# A nanobody interface on an NttA domain-containing protein

The target is a type II secretion system (T2SS) substrate from Pseudomonadota, an NttA domain-containing protein, and the sequence used may be just one domain of it. The site was a mostly helical surface with a loop near the C-terminus. All structures were modeled, and every binding outcome is a prediction drawn from those models, not a measurement.

Target sequence: MNVFNFGRMAGCLFLTVSIPAMANEVSREDWMNGMATALPAYFCKSDQYFRQCFNVTQIECEEMALSTTRICLAQNKNKLPAKLAMPDDGRQWGTVIGRCAGSAYGVSLHKKAVNSSKCNNADNWK

Starting nanobody (VHH, 121 residues): QVQLQESGGGLVQPGGSLRLSCAASGRTSDIFAVSWFRQAPGKEREFVAVASLAVPITFYADSVQGRFTVSRDDAKNTVYLQMNSLKPEDTAVYYCAIEDFGGGGPPTRYWGQGTQVTVSA

Numbering runs sequentially along each chain, without an antibody scheme. At the start, the binder's CDR1 met target Arg99, CDR2 lay along the helix carrying target Val107 and His110, and CDR3 reached from target Ser103 to Trp125. Each round mutated the baseline, the best design up to that point, and was compared with it.

## The CDR2 edge and the CDR3 loop

Round 1 tried A54S in CDR2, where binder Ala54 made a backbone hydrogen bond to target Gln75. The variant scored level with the baseline and was not kept. Serine retained the bond, as might be expected for a contact that needs no particular side chain.

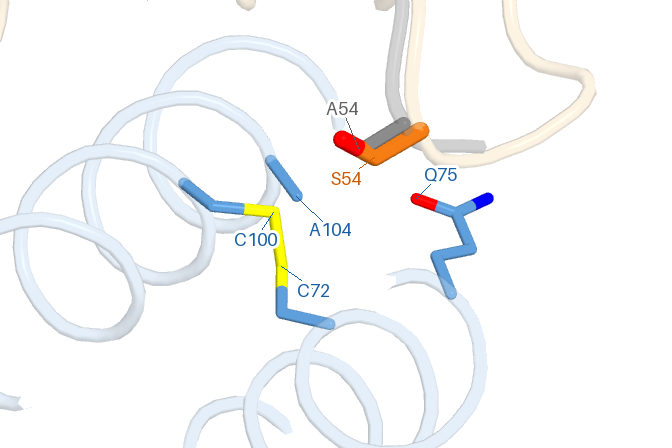
A54S near target Cys72, Gln75, Cys100 and Ala104, with the old side chain gray, the new one orange and target residues blue. Throughout, dashed lines are the polar contacts of just the one model drawn; the text follows the consensus of the predictions, so the two can differ.

In round 2, G105L replaced a CDR3 glycine that only grazed target Tyr49 and Trp125. It was predicted to impair binding. Leucine packed against target Tyr49 and Phe50, but the pose shifted and CDR2 lost contacts, including the bond to target Gln75. The local gain probably came at the cost of the fit elsewhere.

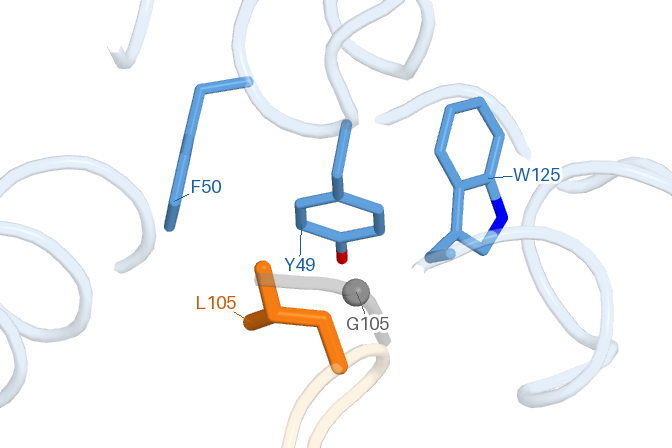
G105L with target Tyr49, Phe50 and Trp125.

Round 3, F32I/G105I, changed the same glycine along with binder Phe32, which rested on target Val96, Arg99 and Cys100. The pair scored below the baseline. Binder Ile32 met target Ser103, and binder Ile105 lay against target Tyr49 and Trp125. However, the nanobody moved and its Asp100 lost a salt bridge to target Arg99, a plausible part of the cost.

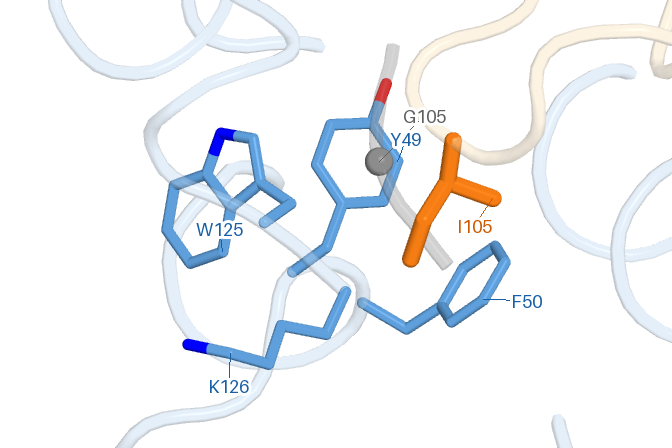
G105I beside target Tyr49, Phe50, Trp125 and Lys126.

Round 4 combined V50F/E99Q/F101I. Binder Val50 had packed on target His110, binder Glu99 had brushed target Ser103, and binder Phe101 had lain across target Phe50, Gly102, Ser103 and Gly106. The result was expected to be a much weaker binder. It docked differently, with the new phenylalanine and isoleucine both near target Thr37. Enlarging one contact residue while shrinking another may have spoiled the match to the original site.

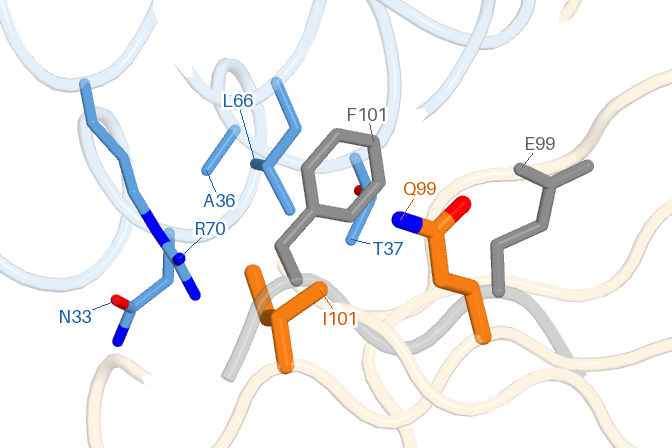
F101I and E99Q, with the old binder laid onto the new pose, near target Ala36, Thr37, Leu66 and Arg70.

F101I/G103D/G104R, in round 5, altered that CDR3 phenylalanine and two binder glycines: Gly103 had skimmed target Lys126, and Gly104 target Tyr49, Phe50 and Trp125. This was predicted to impair binding. In a shifted pose, the arginine hydrogen-bonded to target Tyr42 and the Lys126 backbone, while the aspartate made little contact. The isoleucine kept only target Ser103, suggesting that it could not cover the surface the flat ring had.

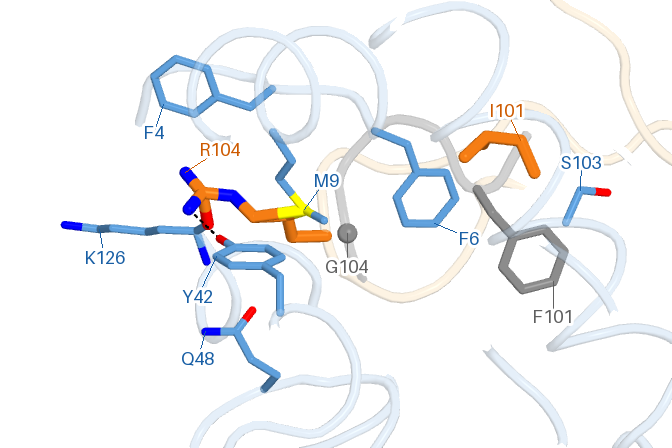
G104R and F101I with target Met9, Tyr42, Ser103 and Lys126.

Round 6 tested A54I/G105I/P106G. Besides the alanine at target Gln75 and the lightly engaged glycine, it replaced binder Pro106, which nestled among target Tyr49, Asn120, Asn121, Ala122 and Trp125. The design scored far below the baseline, and no reliable pose emerged. Losing proline's packing and rigidity is a possible cause, though the three mutations cannot be separated.

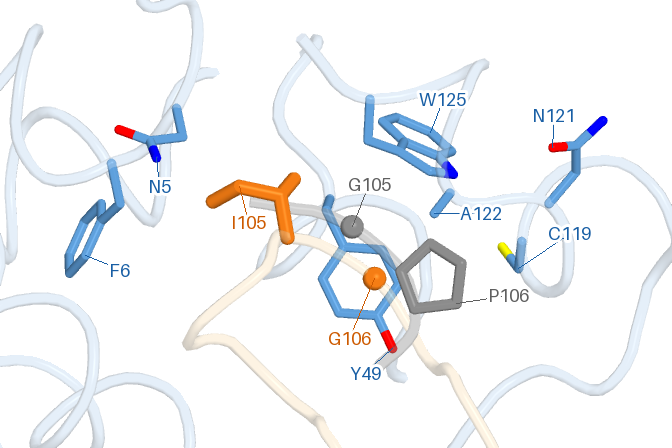
P106G and G105I near target Tyr49, Asn121, Ala122 and Trp125.

Round 7, F32I/F101M, replaced the binder phenylalanines lying against target Arg99 and Ser103, respectively. A weaker binder was expected from the model. The isoleucine engaged both of those residues, but the methionine made only glancing contact, and binder Asp100 lost its salt bridge as the pose moved. Like isoleucine, flexible methionine seemed a poor substitute for the ring at binder position 101.

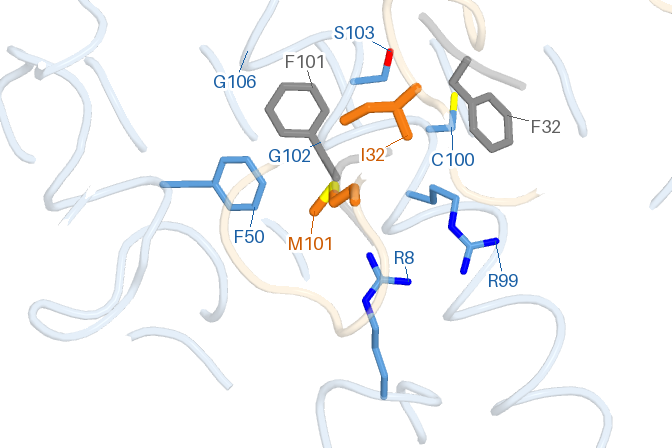
F101M and F32I with target Phe50, Arg99, Gly102 and Ser103.

Round 8 put G105Y at the glycine beside target Tyr49 and Trp125. It scored below the baseline. Tyrosine packed on the tryptophan, yet the pose shifted and the neighboring binder Pro106 lost target Asn121. This turn may need glycine's small size or backbone freedom.

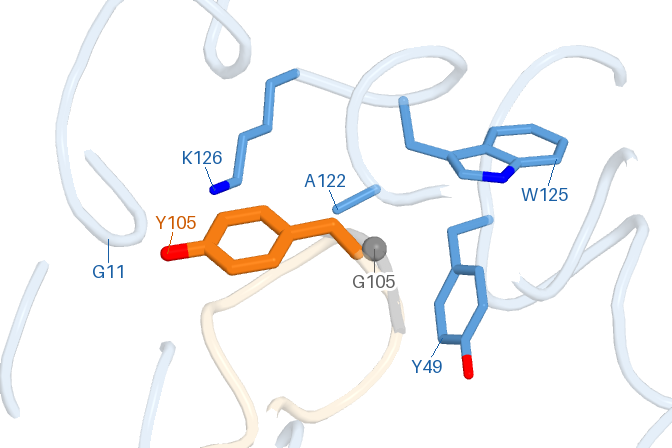
G105Y near target Tyr49, Ala122 and Trp125.

Round 9 made G104V, at the binder glycine that had skimmed target Tyr49, Phe50 and Trp125. The mutation was predicted to improve binding and entered the baseline. Valine packed on target Lys126, and in the shifted pose binder Phe101 gained a backbone hydrogen bond to target Arg99. A compact branched side chain may have steadied the loop while adding some nonpolar surface.

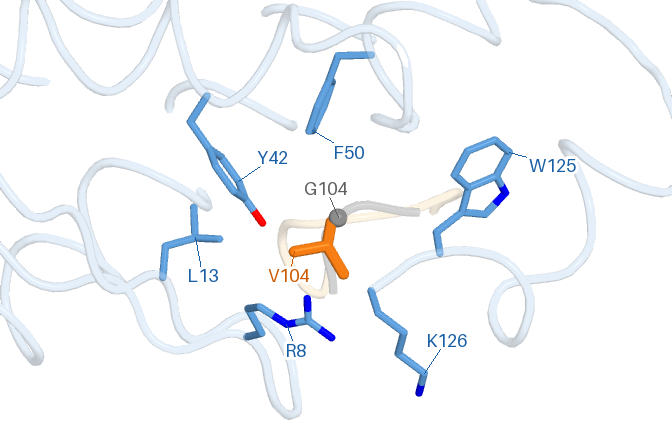
G104V with target Tyr42, Phe50, Trp125 and Lys126.

## The helix from target Arg99 to His110

Round 10 introduced F59H/G102M/G105R. Binder Phe59 had covered target Val107, Ser108 and His110, while the two glycines lay loosely by target Arg99 and by the Tyr49 and Trp125 rings, respectively. The combination scored far below the baseline. Histidine kept most of the packing and hydrogen-bonded to the target Val107 backbone, but methionine found no stable partner and arginine made only faint contact. Binder Phe101 also lost its packing on target Arg99, so the CDR3 changes may have unsettled the loop.

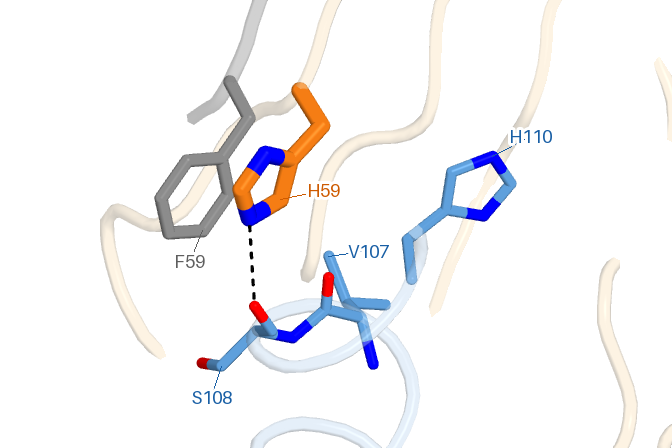
F59H against target Val107, Ser108 and His110.

In round 11, A33I/I57L changed binder Ala33, just in reach of target Val107, and binder Ile57, in light contact with target Ile71, Ala104, Val107 and Ser108. The pair was predicted to impair binding. The new isoleucine packed on target Ser103 and Val107, and the leucine on target Ala104. These contacts did not explain the decline.

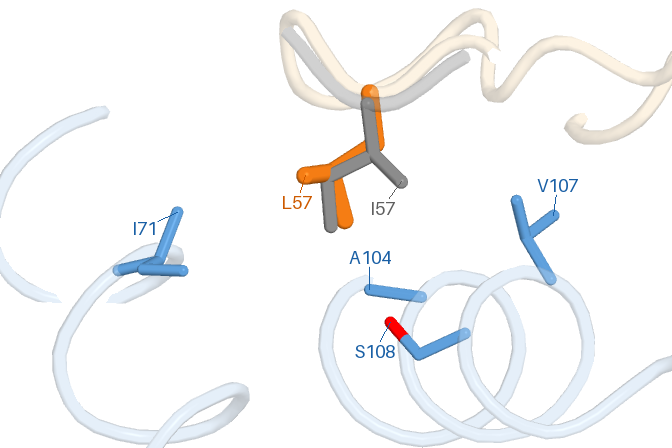
I57L near target Ile71, Ala104, Val107 and Ser108.

Round 12, A33I/G102R, paired the same alanine mutation with one at the binder glycine bordering target Arg99. This design was expected to be a stronger binder, and both mutations were carried forward. The isoleucine covered target Ser103, Gly106 and Val107, while the arginine hardly engaged the target. CDR1 rearranged, with binder Ile31 taking over from Phe32 on target Arg99 and Cys100. Filling the space over the helix plausibly helped, but A33I appeared in both a loss and a gain, so its value remained tied to its partner mutation.

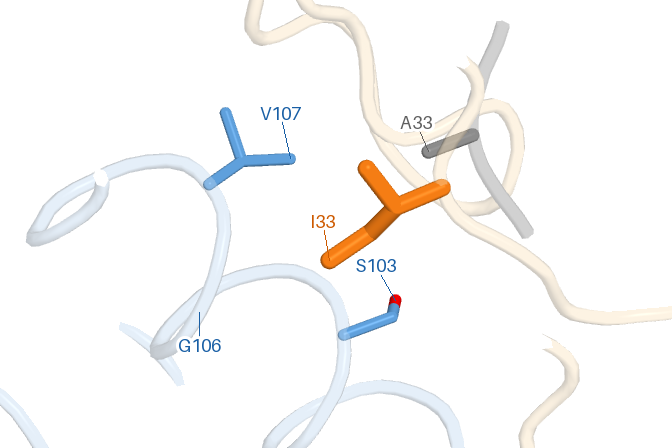
A33I against target Ser103, Gly106 and Val107.

Round 13 brought I31A/A54S/T108R. Binder Ile31 had packed on target Arg99 and Cys100, binder Ala54 had met target Gln75 and Cys100, and binder Thr108 had brushed target Ala122. The trio scored above the baseline and replaced it. Alanine still touched target Arg99, serine added a hydrogen bond to target Ser103, and arginine packed on target Ala122 and formed a salt bridge with Asp123. Binder Arg109 also gained a hydrogen bond to target Tyr49. The new polar links offered a likely explanation, although no single mutation could be credited, and A54S alone had earlier made no clear difference.

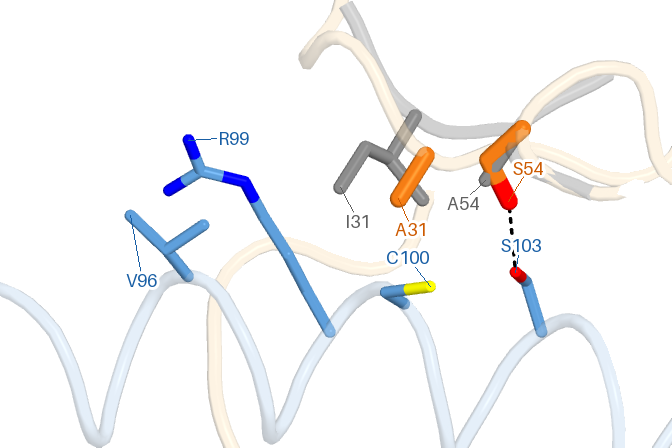
A54S and I31A with target Val96, Arg99, Cys100 and Ser103.

## Around target Tyr42, Tyr49 and Gln75

Round 14 tried V104F on a binder valine that by then sat against target Tyr42 and Gly98. It was predicted to impair binding. The ring kept both partners and added target Thr95, but binder Phe101 lost its packing on target Arg99, and binder Arg109 its bond to the target Cys119 backbone. The extra bulk probably displaced other parts of CDR3.

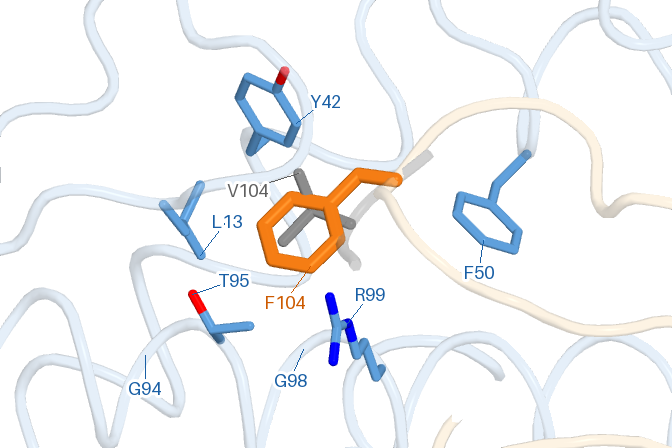
V104F among target Tyr42, Phe50, Thr95 and Gly98.

V104F/R109Q, in round 15, changed that valine together with binder Arg109, which hydrogen-bonded to target Tyr49 and the Cys119 backbone. The outcome was expected to be a much weaker binder. The phenylalanine found more nonpolar partners, including target Leu39 and Phe43, but glutamine held no lasting contact. The larger drop than with V104F alone suggested that arginine's reach and hydrogen bonding mattered.

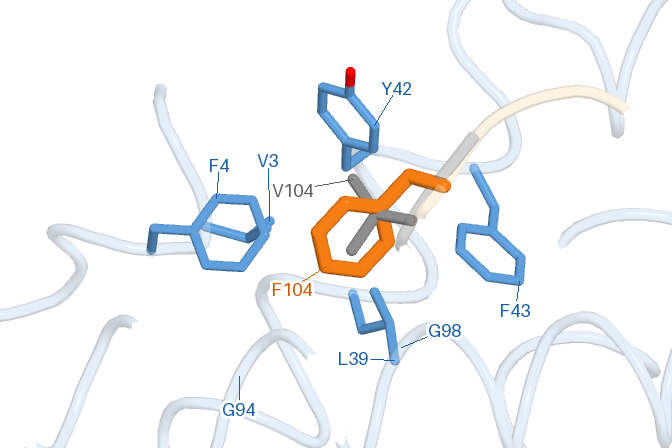
V104F with target Phe4, Leu39, Tyr42 and Phe43.

Round 16 applied V55T/F59L to CDR2, where binder Val55 packed on target Ile71, Gln75 and Ala104, and binder Phe59 on target Val107 and His110. It scored far below the baseline. Threonine kept only target Ile71, while leucine stayed on its helix. Across the interface, binder Arg109 lost both hydrogen bonds. A hydroxyl may suit this largely nonpolar patch poorly, though the lost aromatic ring could also have contributed.

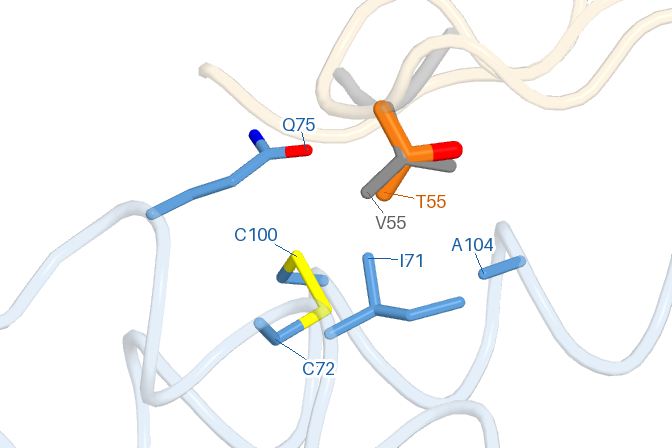
V55T beside target Ile71, Gln75 and Ala104.

Round 17 was S29G/G103D/P107M. Binder Ser29 had grazed target Arg99, binder Gly103 had shared a backbone-to-backbone hydrogen bond with it, and binder Pro107 had rested on target Tyr49. These mutations were predicted to impair binding severely. None of the replacements made firm contact, and binder Asp30 lost its salt bridge to target Arg99. Removing a glycine and a proline probably altered the loop shape that had supported their contacts.

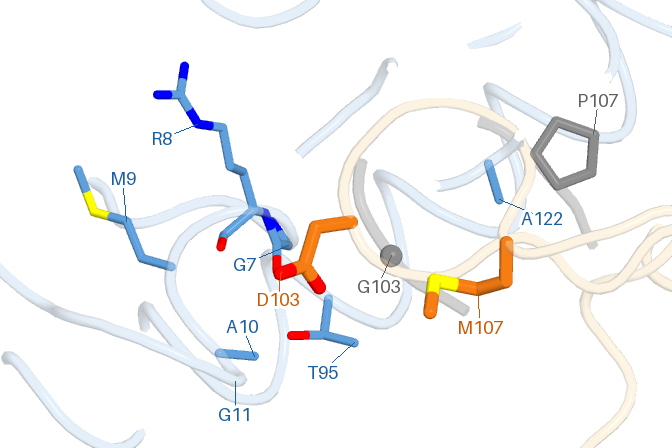
G103D and P107M near target Arg8, Thr95 and Ala122.

In round 18, S54D/G105Y replaced the binder serine bonded to target Gln75 and Ser103 and the glycine then skimming target Phe50. The design scored far below the baseline. Aspartate kept both bonds and tyrosine reached target Gly11 and Lys126, but the binder's Asp30 and Phe101 lost their hold on target Arg99, and its Arg109 let go of target Tyr49. Tyrosine had already been unfavorable in an earlier background, and partly burying a charge may have added to the cost.

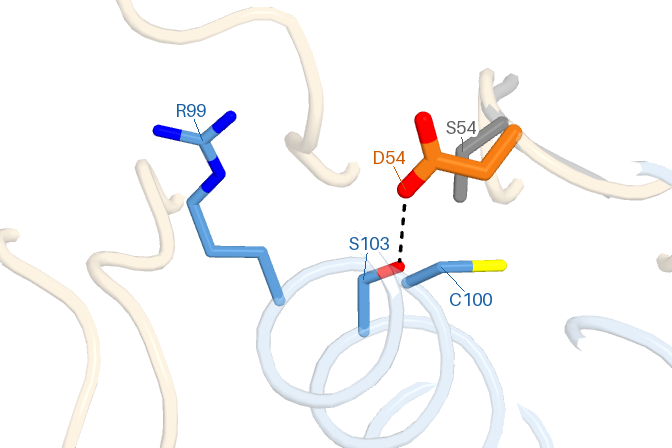
S54D with target Arg99, Cys100 and Ser103.

## The interface as a whole

The best design came from round 13 and carried I31A/A33I/A54S/G102R/G104V/T108R. It scored far above the starting nanobody, with a confidently modeled interface.

Final sequence: QVQLQESGGGLVQPGGSLRLSCAASGRTSDAFIVSWFRQAPGKEREFVAVASLSVPITFYADSVQGRFTVSRDDAKNTVYLQMNSLKPEDTAVYYCAIEDFRGVGPPRRYWGQGTQVTVSA

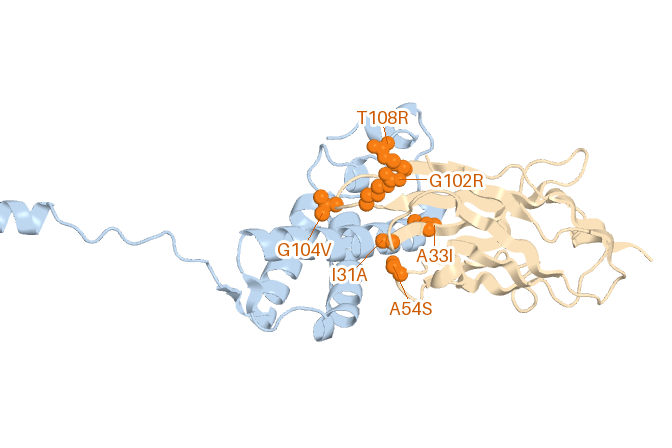
The final complex, with the target pale blue, the binder pale orange and side chains that differ from the start shown as orange spheres.

The predictions favored close coverage of the target helix from Arg99 to His110. Target Arg99 took a salt bridge from binder Asp30 and a backbone bond from Gly103. Target Ser103 was met by the binder's aromatic Phe101, branched Ile33 and the hydroxyls of Ser52 and Ser54. Target Val107 and His110 were covered by nonpolar side chains, among them binder Phe47, Val50, Ile57 and Phe59, while binder Val55 suited the patch at target Ile71 and Ala104.

In the binder's CDR3, the models favored a compact valine at 104, glycine at 105, and prolines at 106 and 107 against target Tyr49. Long, positively charged side chains completed that edge, with binder Arg108 reaching target Asp123 and binder Arg109 reaching target Tyr49 and Cys119.

The clearest things to avoid were bulky side chains at binder position 105, phenylalanine at 104 and loss of Arg109. Designs that replaced binder Phe59, Phe101, Gly103 or either proline also scored lower, though always alongside other mutations. Added local packing was often a poor trade when it cost contacts elsewhere in the modeled interface.